The target is a response regulator from Alphaproteobacteria.

Target sequence: MRTSLNLAPASSHAERSRPANDDPVRRGGDDSGPATILVVEDEVLIRLAVADYLRTCGYRVLEASTGEEAQAVFGNDEHIEVLLTDIDLGRGMNGFELARWARGQHPNVRIMLTSGVSRMAQTAGELCELPLFKKPYPHEQLAEEIRRRLNAMRHAGPGD

Starting binder, a 64-residue minibinder: PTLIEAENALFSIQSARFKALKEVERKGFVTEEEKRQIKSYNERELELKAEVKRKEREYEAANQ

Predicted starting complex, target first:
């Protein structure tokens, strides 16, 4: 499952609320806590693995499984700095529609659109390359771990 | 059009293209009209990407 519309690490193809210059991603006007990323992904194993990777790197991570849930999270938290969303969110709003809404409602949020496990892992790795953050491990390992878990889930069944 | 307006137009075309490709995937075939529609979305997307890039440069220049 792959499209050619993933965002590049340092330059988005369409969406930037604020570039990461020589400073880490941080909450605006308040430096009392870590920068916040909202991860939007409908597949639970992918979402949990990516969120854990980013948390280990040093980010505060919020999660949503749908575009609509993501909108609600924006309504509850005033300090989201990065929106990391899969393009294919299953039924309902897709990631492009969520990005359009976020740009209109929260113009300073950095928007990162991904398609597929490899692109999601690569983007997470790039976020962990900012100066105050350190990758817990190479993003290729994150992608392989996700694929391994998905394959085991399809073949082993959770009740075993 | 403003930078935000250009970005929103780009997102809208990208969403339309994504939906068209998902429908082709679901049904397993593509009609000639669908081929033309997807080609039109691709062309429009390229135009809008260039427009967004130009607007980004204008915005940065105006806000130095």
């Amino acid at each position: 499952m792959r499209t050619s519309l993933n965002l590049a690490p340092a330059s988005s193809h369409a969406e930037r609320s604020r570039p990461a210059n020589d400073d880490p991603v941080r909450r605006g006007g308040d430096d009392s806590g870590p920068a916040t990323i909202l991860v939007v992904e409908d597949e639970v194993l992918i979402r949990l693995a990516v969120a854990d990777y980013l948390r280990t790197c040093g980010y505060r991570v919020l999660e949503a499984s749908t575009g609509e849930e993501a909108q609600a999270v924006f309504g509850n938290d005033e300090h989201i700095e990065v929106l990391l969303t899969d393009i294919d969110l299953g039924r309902g709003m897709n990631g492009f529609e969520l990005a359009r809404w976020a740009r209109g409602q929260h113009p300073n949020v950095r928007i990162m659109l991904t398609s597929g496990v490899s692109r999601m892992a690569q983007t997470a790795g790039e976020l962990c390359e900012l100066p105050l953050f350190k990758k817990p491990y190479p993003h290729e390992q994150l992608a392989e771990e996700i694929r391994r878990r998905l394959n085991a889930m399809r073949h082993a069944g959770p009740g075993d | 059009p403003t930078l935000i307006e250009a970005e929103n137009a780009l997102f809208s075309i990208q969403s339309a293209r994504f939906k068209a490709l998902k429908e082709v995937e679901r049904k397993g075939f593509v009609t000639e009209e669908e081929k033309r529609q997807i080609k039109s979305y691709n062309e429009r997307e390229l135009e809008l990407k260039a427009e967004v890039k130009r607007k980004e440069r204008e915005y940065e220049a105006a806000n130095q």

Nothing here has been measured: the structures and all effects on binding are computed predictions.

Step 1 is Lys19Leu + Glu56Arg, which is predicted to leave a much poorer binder than the starting design, our baseline. Lys19, on the binder's first helix, forms a salt bridge with the target's Glu97, while Glu56, on the second helix, has no lasting contact. The variant cannot be placed reliably on the target. Leucine has no charge to offer Glu97, so the missing bridge is the likelier cause, though the two replacements aren't tested separately.

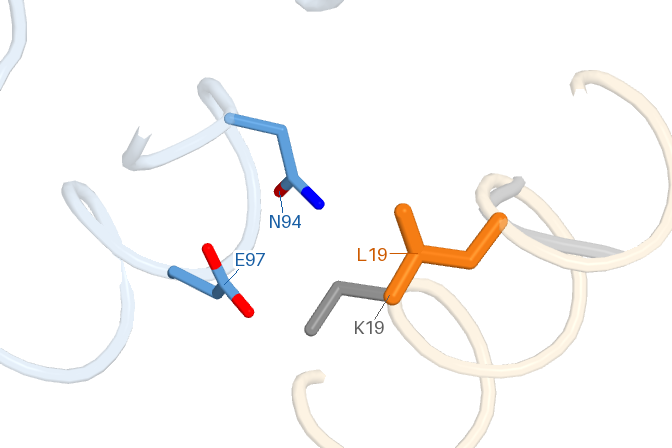
Lys19Leu overlaid on the earlier pose near target Asn94 and Glu97, with the old side chain gray, the new one orange and target residues blue. Here and below, any dashes link polar atoms that lie close in one sampled model; the text goes by what most predictions agree on, which may be fewer bonds.

For step 2, Leu10Asp + Lys19Glu, the predicted binding call is a loss. Binder position 10 stays clear of the target with either residue. Glu19 trades the bridge to target Glu97 for a hydrogen bond to Asn94, and the binder shifts so that its Phe11 reaches target Ile111 and Leu113. Those additions apparently don't make up for putting an acid where a positive charge had a partner.

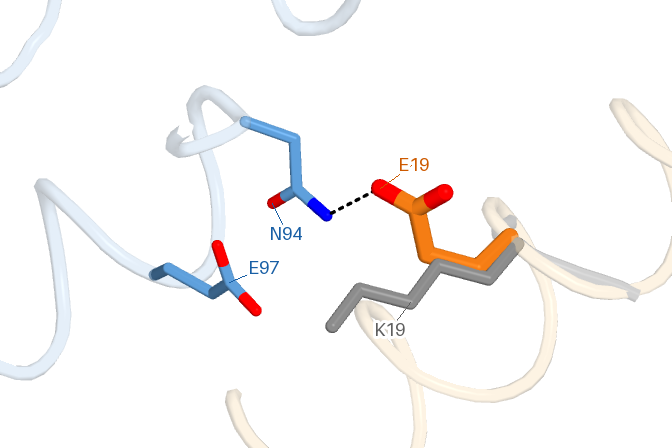
Lys19Glu with target Asn94 and Glu97.

In step 3, the model suggests that Phe18Leu + Glu56Asn greatly loosens binding. The binder's Phe18 rests against target Ile87, Asp88, Asn94 and Phe96, and the variant has no dependable placement. Leucine is still hydrophobic, but it is smaller and lacks the flat ring, so it probably can't cover the same patch. Glu56 has no steady contact to lose.

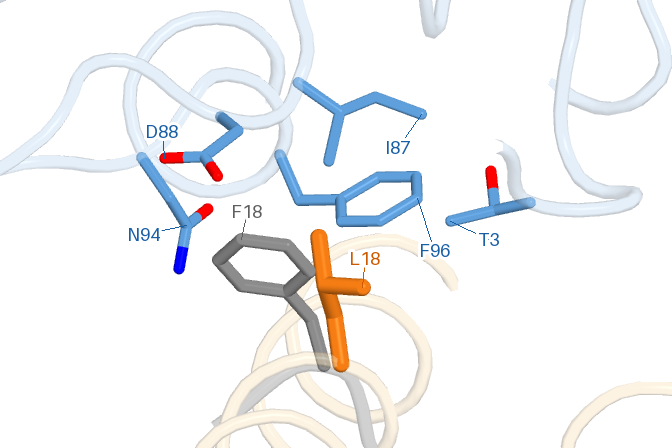
Phe18Leu overlaid on the earlier pose, with target Ile87, Asp88, Asn94 and Phe96.

Step 4, Glu7Asp + Ser15Glu, is expected to give a far weaker binder than the baseline, and no convincing complex emerges. The binder's Glu7 lies against target Arg103 and forms a salt bridge with it, while Ser15 hydrogen-bonds to target Asn94 and Glu97. Aspartate keeps the charge but shortens the reach, and glutamate at 15 would bring a bulkier, negative group up to Glu97. Either could be responsible.

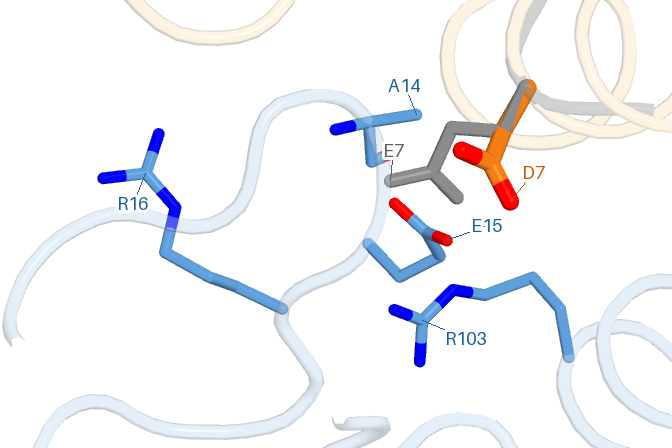
Glu7Asp overlaid on the earlier pose, with target Arg103, Ala14, Glu15 and Arg16.

The computed call for step 5, Ser12Asp + Gln14Met, is a gain in binding. Ser12 offers target Arg100 a hydrogen bond, whereas Asp12 sits against it and makes a salt bridge. Met14 keeps the glutamine's contact with target Phe96 and adds Leu5, neighbors that suit a flexible, nonpolar chain. The pose adjusts, and the binder's Phe11 also meets target Arg103. Both replacements make chemical sense, and both carry forward into the new baseline.

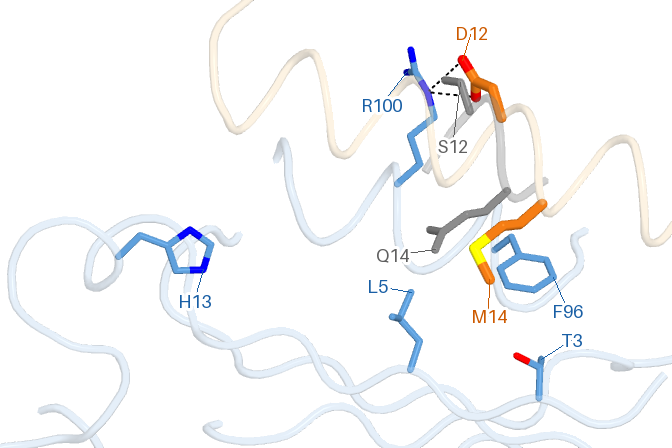
Gln14Met and Ser12Asp with target Leu5, Phe96 and Arg100.

Step 6 brings Asp12Trp + Phe18Asn, and the modeled complex points to looser binding. The binder adopts a different pose altogether. Trp12 lies on target Met112, Glu126 and Leu130 instead of pairing with Arg100, and Asn18 only grazes Arg110. With both the salt bridge and the ring at 18 gone, there is presumably too little to hold the original arrangement.

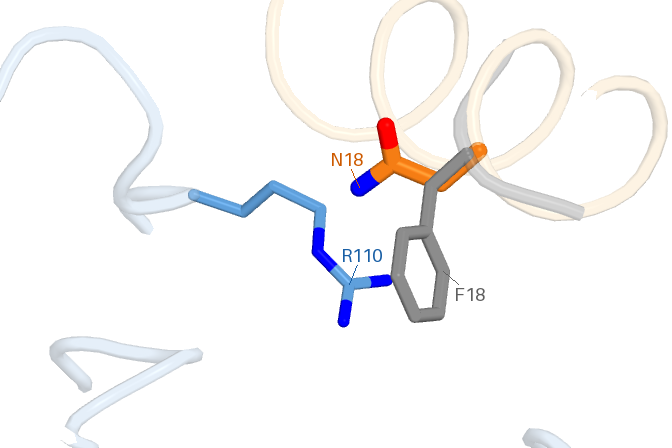
Phe18Asn near target Arg110, with the old binder superimposed on the new pose.

With Ile4Arg + Ser15Asp, step 7 is predicted to leave a much poorer binder, one without a trustworthy pose. In the baseline, Ile4 just brushes target Ala10 and Arg103, and Ser15 hydrogen-bonds to Asn94 while touching Phe96. Arginine at 4 could repel Arg103, and aspartate at 15 would be close to Glu97. Both acids tried at 15 accompany large losses, which hints that the spot needs something small and neutral.

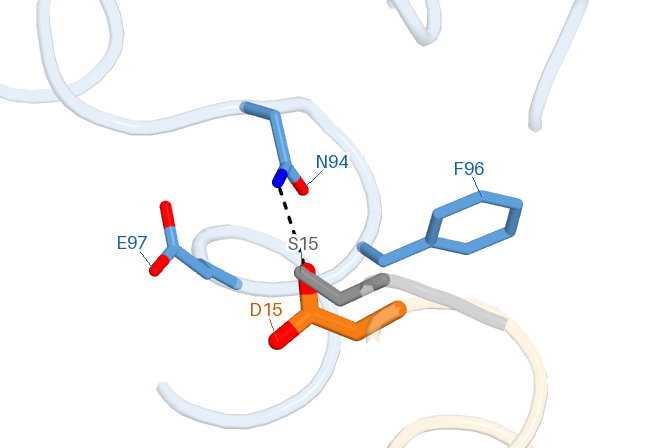
Ser15Asp with target Asn94, Phe96 and Glu97.

For step 8, Glu7Arg + Phe11Tyr, the binding prediction is a large loss. Arg7 still touches target Arg103, but two positive charges now sit where there was a salt bridge. In the shifted pose, Tyr11 keeps target Ala99 and Arg100 and loses the phenylalanine's contacts with target Leu7 and Arg103. Repulsion is a likely contributor, and the added hydroxyl may also fit badly in a largely nonpolar spot.

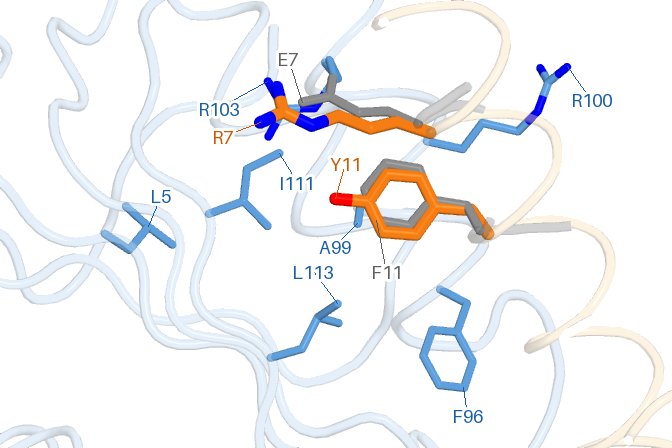
Phe11Tyr and Glu7Arg with target Ala99, Arg100, Arg103 and their neighbors.

In step 9, modeling suggests that Glu7Arg + Phe18Leu sharply weakens binding relative to the baseline. No credible pose is found. The pair removes the acid facing target Arg103 and the ring lying over Ile87, Asp88, Asn94 and Phe96. Each replacement has already appeared in a heavy loss with another partner, so both are suspect.

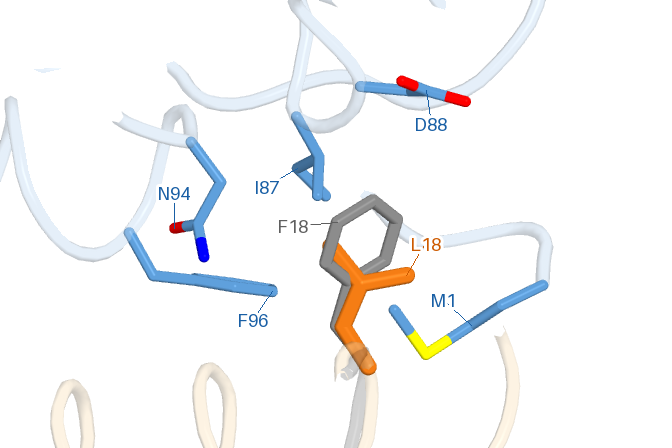
Phe18Leu overlaid on the earlier pose, with target Ile87, Asp88, Asn94 and Phe96.

Step 10, Met14Asp + Glu56Thr, is predicted to leave binding essentially unchanged. Asp14 still touches target Phe96 but lets go of Leu5, and Thr56 only skims target Ser4. The binder shifts, and its Phe11 loses target Arg103. Unless the two replacements offset each other, position 14 is fairly tolerant, which hints that Asp12 matters more than Met14 in step 5. The baseline stays as it is.

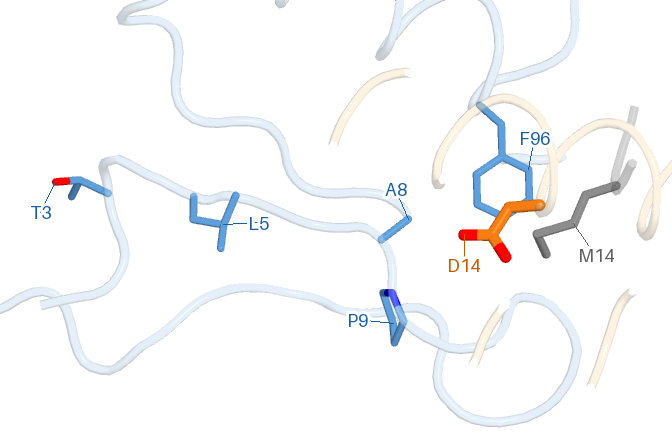
Met14Asp with target Leu5 and Phe96.

The computed binding call for step 11, Ile4Trp + Asp12Tyr, is a loss. Trp4 settles against target Gly104, where isoleucine has only light contact with Ala10 and Arg103. Tyr12 still leans on target Arg100 but cannot form the salt bridge. As the pose moves, the binder's Asn8 gains a hydrogen bond to Arg100 and its Phe11 loses Arg103. Extra aromatic bulk seems a poor exchange for the charge pair.

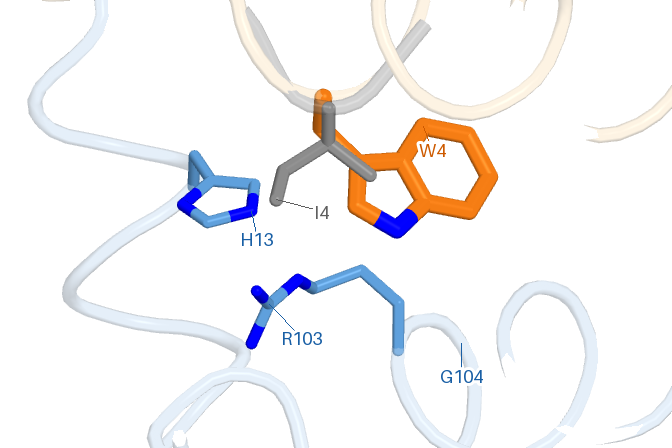
Ile4Trp near target Arg103 and Gly104, with the old binder superimposed on the new pose.

At step 12, the model suggests that Glu7Tyr + Glu60Arg loosens binding drastically, leaving no well-defined complex. Glu60, on the binder's second helix, has no persistent target contact, so suspicion falls on position 7. Tyrosine gives up the bridge to target Arg103, and its rigid ring may not fit where a slim, flexible chain does.

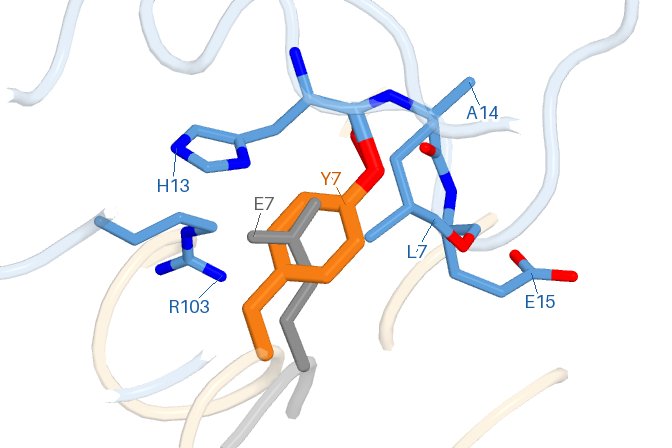
Glu7Tyr with target Arg103 and Leu7.

Step 13, Met14Ile + Phe18Gln, is expected to make a far poorer binder, with no reliable placement. Both original residues touch target Phe96, with Met14 also reaching Leu5 and Phe18 covering Ile87, Asp88 and Asn94. Since position 14 appears to tolerate even aspartate, swapping the ring at 18 for a polar amide is the more probable cause, although branched isoleucine could contribute.

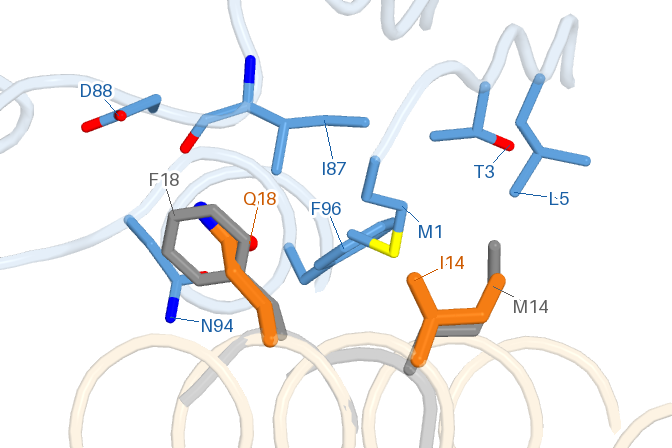
Phe18Gln and Met14Ile overlaid on the earlier pose, with target Leu5, Ile87, Asp88, Asn94 and Phe96.

For step 14, Ile4Thr + Phe18Val, the predicted call against the baseline is a heavy loss, and the binder's position is uncertain. Ile4 has only glancing contact with target Ala10 and Arg103, so there is little to give up there. Valine at 18 is likely too short to span the patch from target Ile87 to Phe96, and it is also less comfortable in a helix.

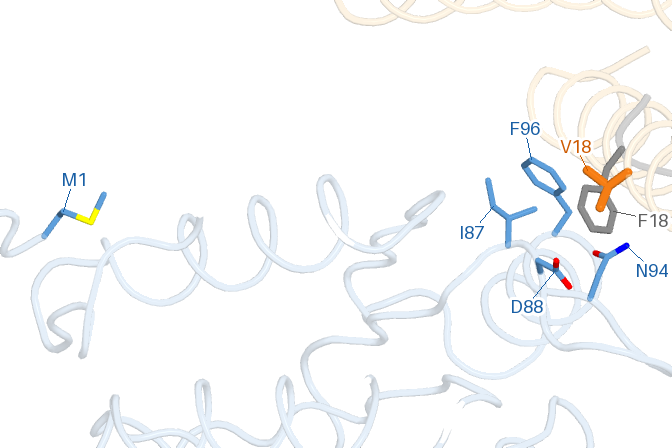
Phe18Val with target Ile87, Asp88, Asn94 and Phe96.

In step 15, the modeled complex indicates that Asn8His + Asp12Asn loosens binding. His8 touches target Arg100 just as the asparagine does. Asn12 is nearly the same shape as aspartate, but its neutral amide makes only a hydrogen bond to Arg100 in place of the salt bridge. The binder's Phe11 also slips off target Arg103. Together with the tryptophan and tyrosine results, this suggests that the negative charge is what counts at 12.

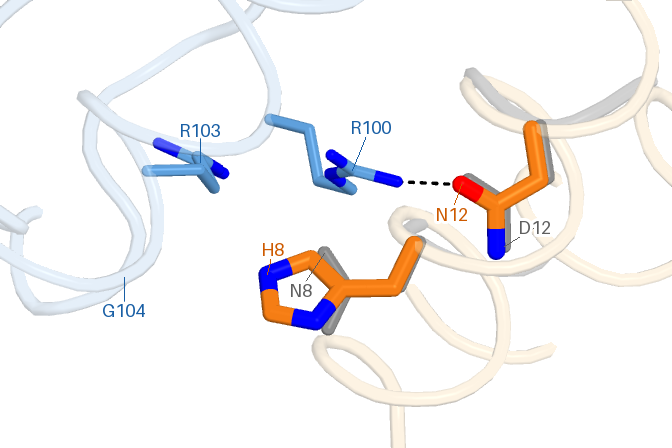
Asn8His and Asp12Asn with target Arg100, Arg103 and Gly104.

Step 16, Glu7Gln + Asn8Met, is predicted to yield a better binder than the baseline. Gln7 gives up the salt bridge to target Arg103, but it hydrogen-bonds to that arginine, lies along it and also touches the target's Leu7. Met8 extends the asparagine's contact with target Arg100 to Arg103 and Gly104, plausibly using the nonpolar stems of the arginines as a packing surface. In the adjusted pose, binder Ile4 sits more firmly on target Ala10, and Phe11 gains Ile111 while losing Arg103. So the charge at 7 is dispensable, at least alongside Met8. The credit can't be divided, and both replacements join the baseline.

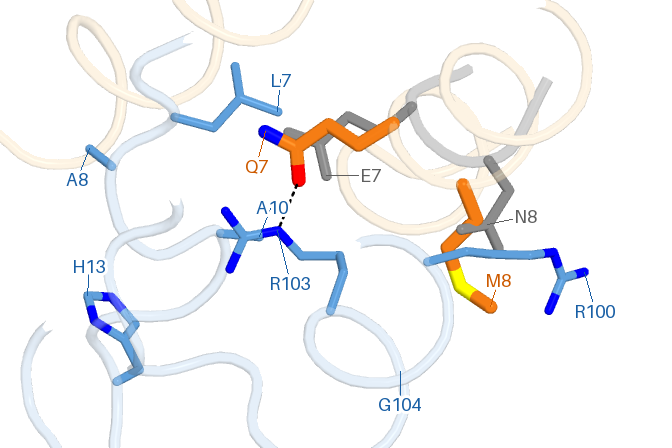
Glu7Gln and Asn8Met with target Leu7, Arg100, Arg103 and Gly104.

The computed call for step 17, Ile4Met + Met8Gln, is a large loss of binding, and the variant has no convincing pose. Ile4 now rests on target Ala10 and Arg103, and Met8 on Arg100, Arg103 and Gly104. Glutamine is about as long as methionine but has a polar tip, which may spoil that packing. The more flexible chain at 4 could share the blame.

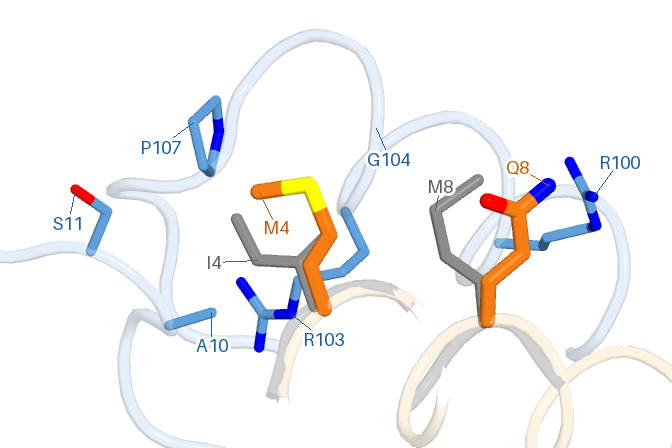
Met8Gln and Ile4Met overlaid on the earlier pose, with target Ala10, Arg100, Arg103 and Gly104.

In step 18, the model suggests that Phe11Tyr + Phe18Leu greatly loosens binding, with no dependable complex. The binder's Phe11 nestles among target Leu7, Ala99, Arg100, Ile111 and Leu113, and Phe18 still covers Ile87, Asp88, Asn94 and Phe96. Adding a hydroxyl to one ring and removing the other probably disturbs both main hydrophobic anchors.

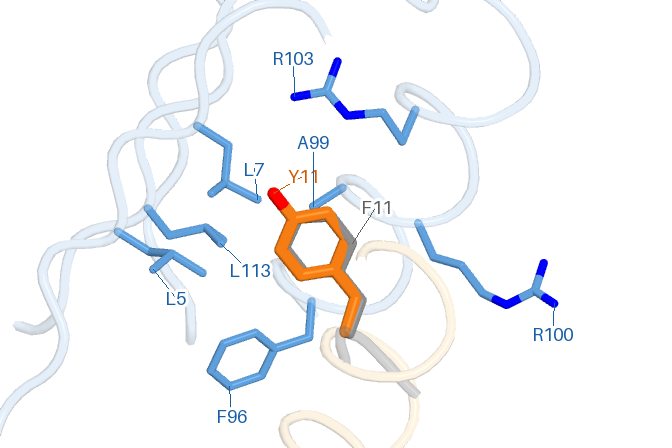
Phe11Tyr overlaid on the earlier pose, with target Leu7, Ala99, Arg100 and Leu113.

The best design is therefore the one from step 16, carrying Glu7Gln + Asn8Met + Ser12Asp + Gln14Met. It is predicted to bind far better than the start, and its interface is modeled with confidence.

Final sequence: PTLIEAQMALFDIMSARFKALKEVERKGFVTEEEKRQIKSYNERELELKAEVKRKEREYEAANQ

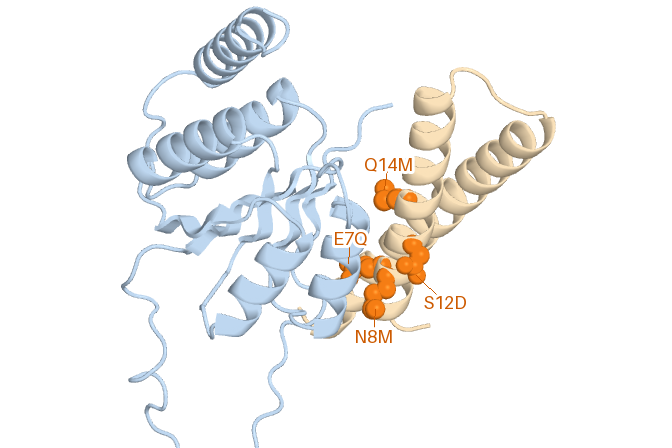
The whole final complex, with the target pale blue, the binder pale orange and the side chains that differ from the start as orange spheres.

For this target, the predictions favor an interface carried by one face of the binder's first helix, with phenylalanine at 11 and 18. Phe11 fills the mostly nonpolar site around target Leu7, Ala99, Ile111 and Leu113, and Phe18 covers the patch by Ile87 and Phe96. Around target Arg100 and Arg103, they favor aspartate at 12, a slender hydrogen-bonding glutamine at 7, methionine at 8 and isoleucine at 4. Farther along, they favor a small serine at 15 for target Asn94 and lysine at 19 for Glu97. The binder's Lys22 pairs with target Asp88 but is never varied. Position 14 looks more forgiving, and the second helix contributes little direct contact.

The predictions argue against smaller or polar residues at 18, tyrosine at 11, acids at 15, removing the charge at 12 or 19, and a short, aromatic or positive side chain at 7. Every replacement here comes paired with another, so these preferences are inferences, best supported where a pattern repeats, as at 12 and 18.